The surface this binder covers is made mostly of β-strands, with a short helical turn and loops alongside. It belongs to a spore coat protein U domain-containing protein from Calothrix sp. PCC 6303, and the binder is a 93-residue miniprotein.

Target sequence: MRFVIQKTLLIFSLLLTSIEATLAEPSITATSTSFATTLELTTNTTNTTRIIKVGTINISNIGANGYTLTITSGNIAKSNNNPDNPTPIPFQVTTVPSNNSQPTVGDFTTSSGSPYVFSSTISALDLYIKYNPTSVQDPGNYGANINLSVADNP

Starting binder: MLDPEEAAERLEDDDEVVATLFRLRSDAGRLQAVGSYVHRWRSRDGSSGGRYGISVYQADEDATEEEAAERLEEQLEEALEEAREEARRARRR

Predicted complex (target, then binder):
Amino acid sequence: MRFVIQKTLLIFSLLLTSIEATLAEPSITATSTSFATTLELTTNTTNTTRIIKVGTINISNIGANGYTLTITSGNIAKSNNNPDNPTPIPFQVTTVPSNNSQPTVGDFTTSSGSPYVFSSTISALDLYIKYNPTSVQDPGNYGANINLSVADNP
Amino acid sequence: MLDPEEAAERLEDDDEVVATLFRLRSDAGRLQAVGSYVHRWRSRDGSSGGRYGISVYQADEDATEEEAAERLEEQLEEALEEAREEARRARRR
């Protein structure tokens, strides 16, 4: 009887510890829009700036002091080791609360390639990029990553 | 030809990966195929993260839609495999 009770308490204690650790940290889920239909690398138009909604970032398990979201990215560039690689296409990122209006050109205040850092309690954000298509872009495969990291505020 | 929702795929280990394949012809007359993915992970230190991947194939002047789609699919498959490897590394941290 005594050993059974002792084992049961240990199992519950380990389970509670796991649950508490999981609930203590914010987490991200993310969805993507069909933004690919509007993502042009080249254009002949004179007004070339594009602002595109990439997706929605959902943040759960937010602590009492909120979270800090960090977004890092590079340029849209050829992904291979081609020595004739064309000039990469820089882009900026920003977020707005989900279902808010598209940001303006002036709302993109973080320089391309620099970390975008945002502290908040808002659980759903829309991710936008801003870039300028070029008049000429070489054929090939281009890629970019937009990395998301979230941490609890102390 | 896959649309965004038919290309969607999830990893078994809580990673979310969505692959999207489109074809777009720019004003410059070049065939362009664009794909994206999103993937998430959690590290041992309790931090959480994710990634939007953007993949674009800017076709040669004489490429067909079938050739462009095939090249984009190859690029997306490589990106998805790297995302799965990153998820495996994150679980081991």

In the starting complex, the binder's third strand pairs backbone to backbone with the target from G140 to V150, while its first two strands lie against the stretch from target T29 to L39. All structures here are predicted, and each mutation's effect is likewise computed rather than measured.

What does a larger, aromatic side chain do in the binder's first strand, as in L21F? The mutant scores level with the starting design, which stays in place. Neither leucine nor phenylalanine keeps a steady contact with the target, and a new hydrogen bond from binder D27 to target T43 brings no evident benefit.

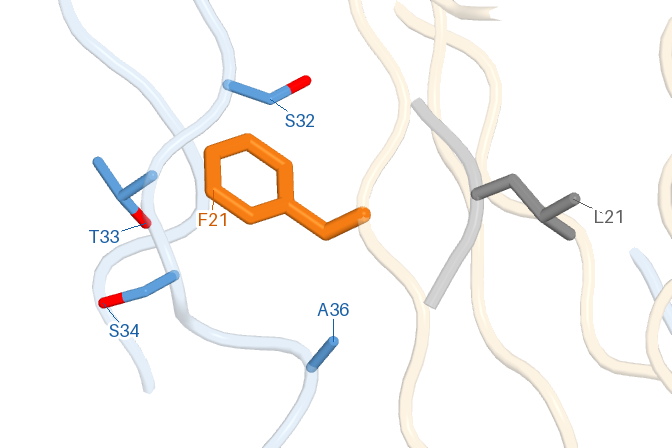
L21F near target S32, T33, S34 and A36, with the old binder laid onto the new pose, the old side chain gray, the new one orange and target residues blue. The close-ups each come from a single predicted structure, whose polar contacts are dashed; only those that persist from model to model count as bonds in the text.

What about Y52L, which trades a ring for a smaller branched side chain in the third strand? This mutant is predicted to bind better and becomes the best design so far. Tyrosine touches a broad patch, including target A30, V54, L127, I146 and L148, and hydrogen bonds to the backbone of T31 and T56. Leucine packs only against S32, V54 and I146, keeping the backbone pairing with I146. It may fit between the target's strands with less crowding, which would make fit more important than reach.

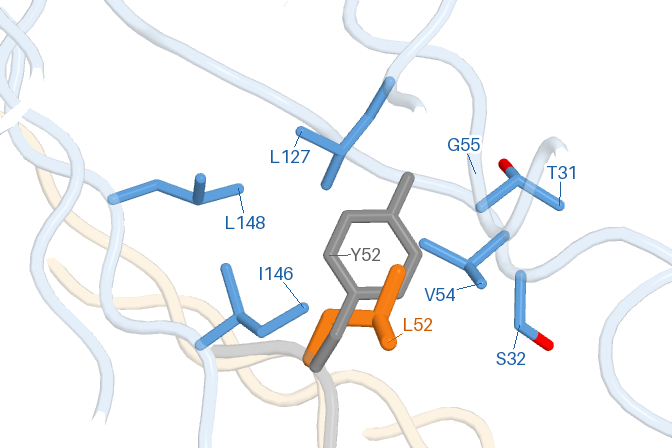
Y52L among target T31, S32, V54, L127, I146 and L148.

How does the same strand respond to S48P? The mutant is expected to be a weaker binder than the best design so far. Serine hydrogen bonds to the backbone of target I28 and pairs with V150 through its own backbone. Proline simply rests against target S27, and the binder shifts. It has neither a hydroxyl nor a backbone NH, which probably accounts for the lost bonds.

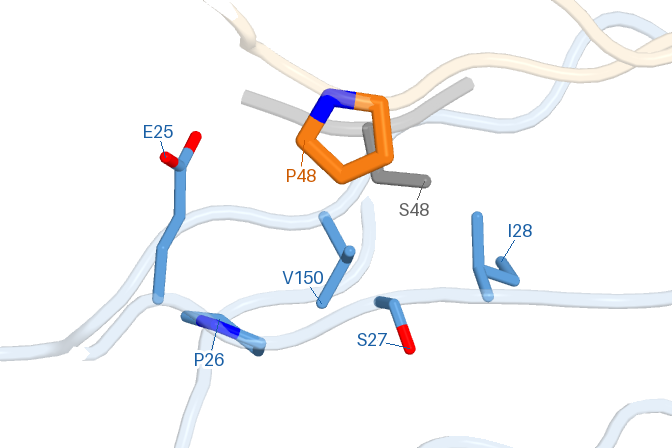
S48P beside target P26, S27, I28 and V150.

Does shortening an amide side chain at the strand's other end, Q58N, matter? Predicted binding is essentially unchanged, so glutamine stays. Both residues lie against target P139 and Y142 and pair with the backbone of G140, suggesting that these contacts do not need the extra carbon.

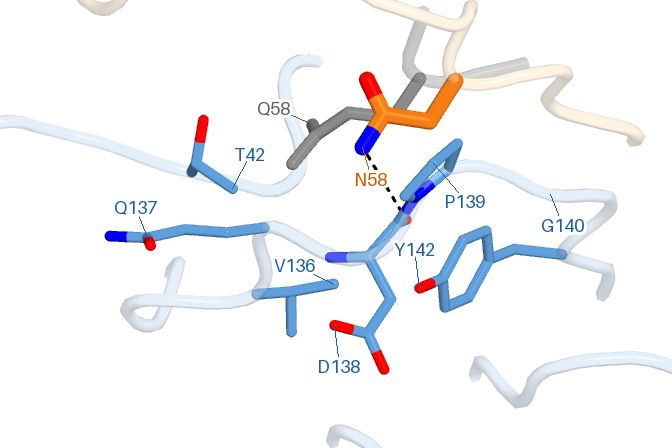
Q58N with target Q137, P139, G140 and Y142.

What happens when D60L makes a charged residue in the following loop hydrophobic? The mutant scores far below the best design so far. Aspartate sits against target P139, but with leucine the binder cannot be placed reliably, leaving no new contacts to compare. Aspartate often stabilizes turns, so the cause may lie in the binder's own loop.

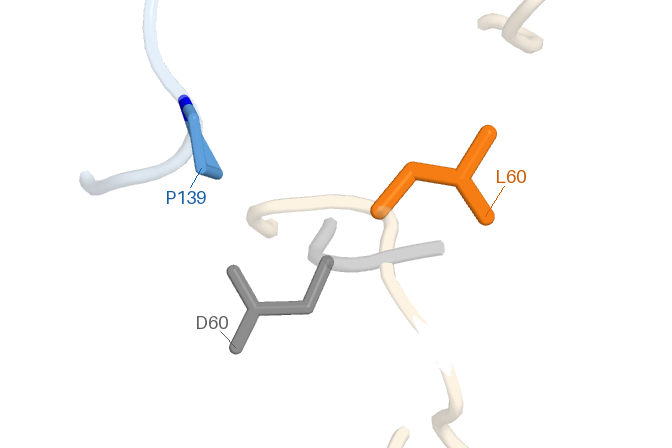
D60L near target P139, with the mutant laid onto the earlier design's pose.

What does one added methyl group do in the third strand, with G50A? The mutant is expected to be a stronger binder, and the best design so far now carries Y52L/G50A. Glycine and alanine both pair with the backbone of target L148, so the local contacts do not explain the gain. Alanine may steady the strand by limiting its flexibility. Elsewhere, binder D27 no longer sits close to the like-charged target E40, which could also help.

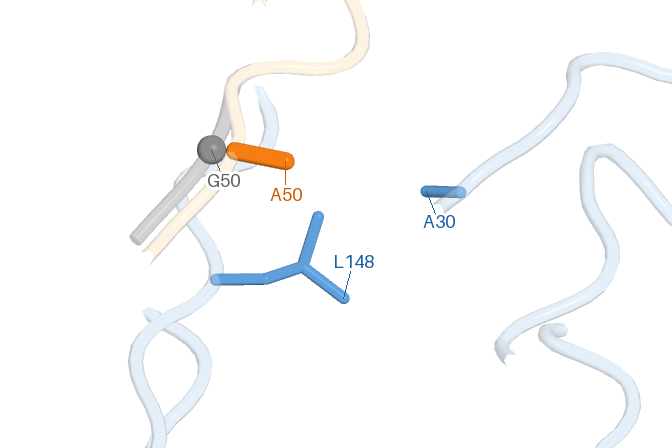
G50A next to target A30 and L148.

How does L21F fare in this updated binder? It is now predicted to bind worse, and leucine stays. Leucine still has no steady partner, whereas phenylalanine reaches target S32, T33 and S34. These small polar residues may offer a ring little reward. A mutation that is neutral in one sequence need not be neutral in another.

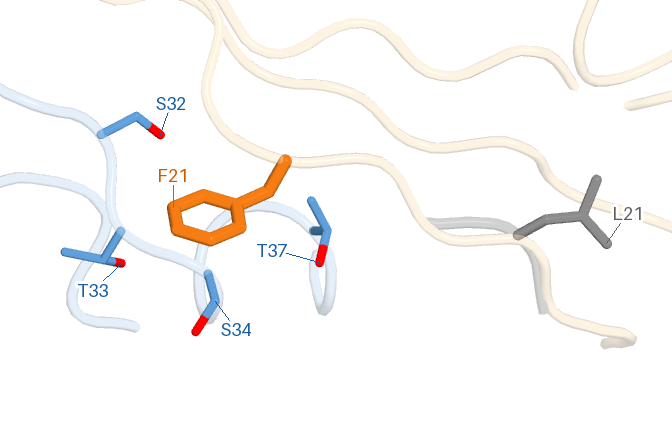
L21F with target S32, T33, S34 and T37, the old binder laid onto the new pose.

What of Q75S, in the binder's second helix? It scores below the best design so far. Glutamine lies against target N141 and hydrogen bonds to the backbone of Y142, while serine only grazes N141. Serine is also polar, but seems too short to bridge the gap from the helix.

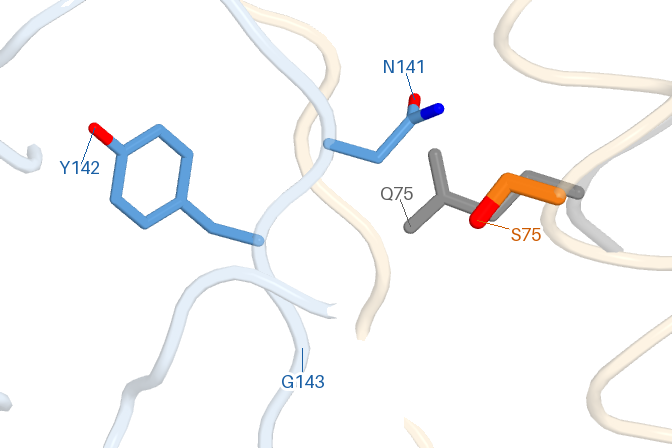
Q75S near target N141, Y142 and G143.

What if V34S puts a small polar residue in the second strand? The mutant is expected to be a weaker binder. Both side chains touch target T37, though binder L52 loses its packing against target I146. Valine's branched shape favors strands, so serine may loosen the sheet that holds other contacts in place.

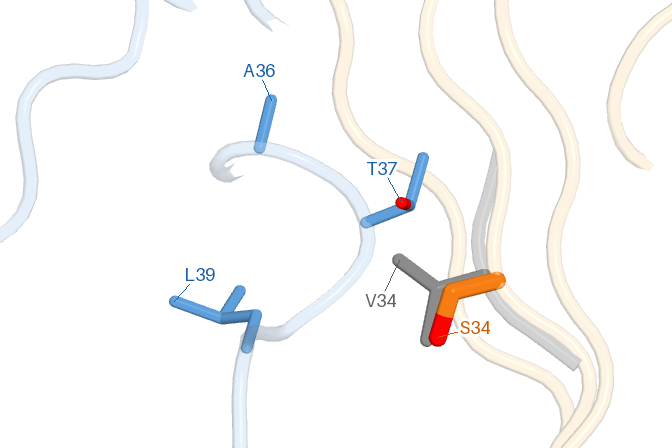
V34S beside target A36, T37 and L39.

How does R25H play out in the loop after the first strand? Predicted binding is worse. Arginine forms a salt bridge with target E40, whereas histidine merely brushes T37 and E40. Being shorter and mostly uncharged at neutral pH, histidine is probably a poorer partner for the glutamate.

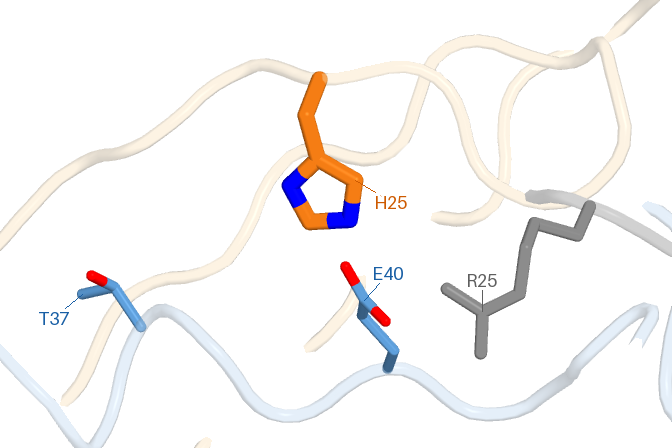
R25H with target T37 and E40, the old binder laid onto the new pose.

What follows from W41E, which replaces a bulky second-strand ring with an acid? This mutant also scores below the best design so far. Tryptophan makes only glancing contact with target L148, and glutamate makes no lasting contact, so direct packing explains little. The salt bridge from binder R25 to target E40 disappears, hinting that tryptophan helps to hold the binder in shape.

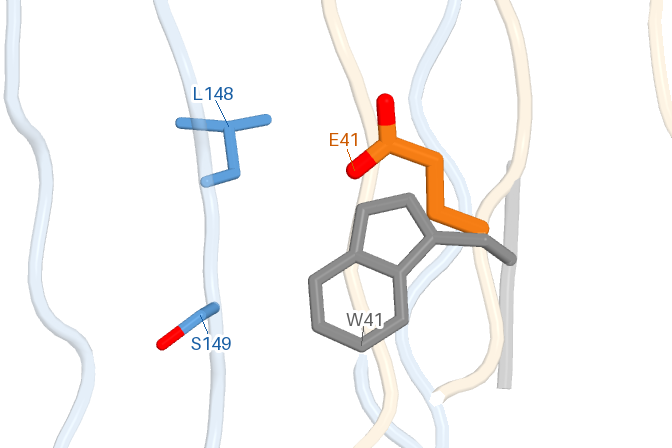
W41E near target L148 and S149.

What does a larger side chain bring at binder position 50, with A50L? The mutant is predicted to bind worse, so alanine is kept. Leucine retains the backbone pairing with target L148 and adds packing against I28, T29, A30 and L148. However, binder S48 loses its hydrogen bond to target I28, and binder L52 loses contact with target S32. The site seems to accept a methyl group, while more bulk disturbs the neighbors.

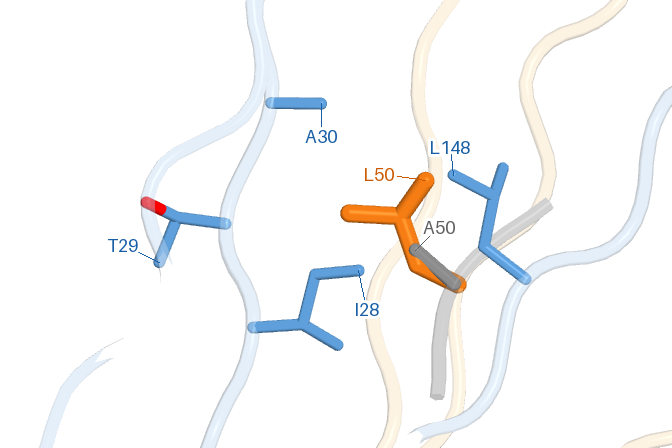
A50L among target I28, T29, A30 and L148.

And S26E, which brings a longer, charged side chain to the loop beside binder R25? A weaker binder is expected. Serine hydrogen bonds to both the backbone and side chain of target T42 and touches T43, while glutamate finds no steady partner. A short hydroxyl appears to suit this loop, and an added negative charge may be unwelcome near target E40.

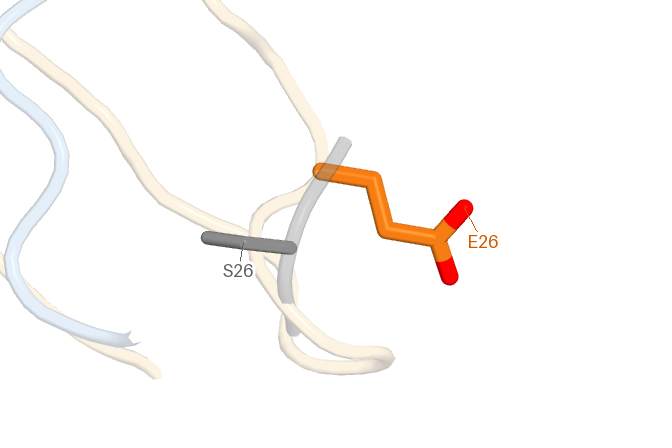
S26E with the old binder laid onto the new pose and no target residue close enough to draw.

How does the third strand take G53L, a change to another of its glycines? The mutant is predicted to bind far worse. Glycine is only just in contact with target A144 and N145. Leucine packs against N145, but binder Y37 loses its hydrogen bond to that residue, and binder D27 again approaches target E40. Glycine may leave the space that Y37 and N145 need to meet.

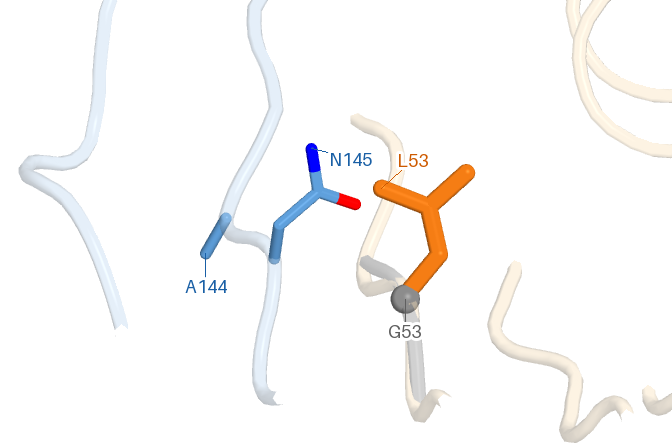
G53L beside target A144 and N145.

What comes of L52T, making binder position 52 smaller and more polar? It scores far below the best design so far. Threonine keeps the backbone pairing and packing with target I146 but loses S32, and the salt bridge from binder R25 to target E40 also goes. Since leucine outscores both tyrosine and threonine, this site seems to prefer a hydrophobic side chain of medium size.

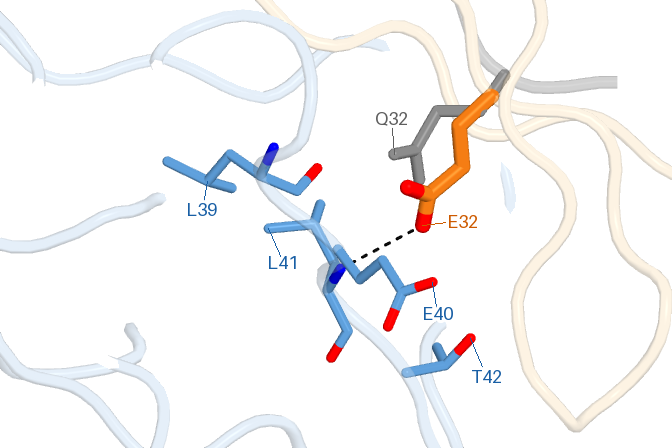
Q32E near target L39, E40, L41 and T42.

The best design overall carries Y52L/G50A and is predicted to bind far better than the starting binder. One further comparison bears on it: what does Q32E, a second-strand mutation tried just before L52T, do? That mutant is expected to be a weaker binder. Glutamine only skims target L39, E40 and L41, and glutamate gains a hydrogen bond to the backbone of L41. Yet binder R25 loses its salt bridge to target E40, and binder Q58 its hydrogen bond to the backbone of target Q137. The new charge may unsettle the area around E40.

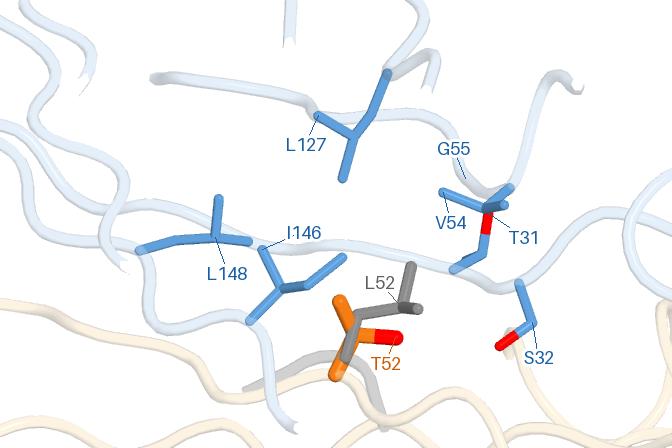
L52T among target S32, V54, L127, I146 and L148.

Final binder: MLDPEEAAERLEDDDEVVATLFRLRSDAGRLQAVGSYVHRWRSRDGSSGARLGISVYQADEDATEEEAAERLEEQLEEALEEAREEARRARRR

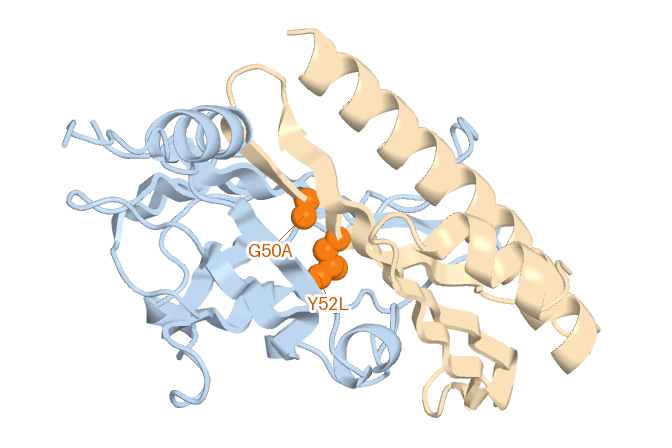
The whole final complex, with the target pale blue, the binder pale orange and the side chains changed by Y52L/G50A as orange spheres.

Against this target, the predictions favor a binder strand that pairs with the backbone of target G140 to L148 through binder positions 50, 52, 54, 56 and 58. Along it they prefer serine at 48, a small alanine at 50, a medium hydrophobic leucine at 52 and glycine at 53, with either glutamine or asparagine tolerated at 58. Around it they favor a positive R25 facing target E40, the short hydroxyl of S26 at target T42, and the long amide of Q75 reaching target Y142, with binder V34, W41 and D60 retained. They disfavor proline at 48, bulky residues at 50 or 53, a ring at 21 in the improved binder, leucine at 60, and added negative charge near target E40.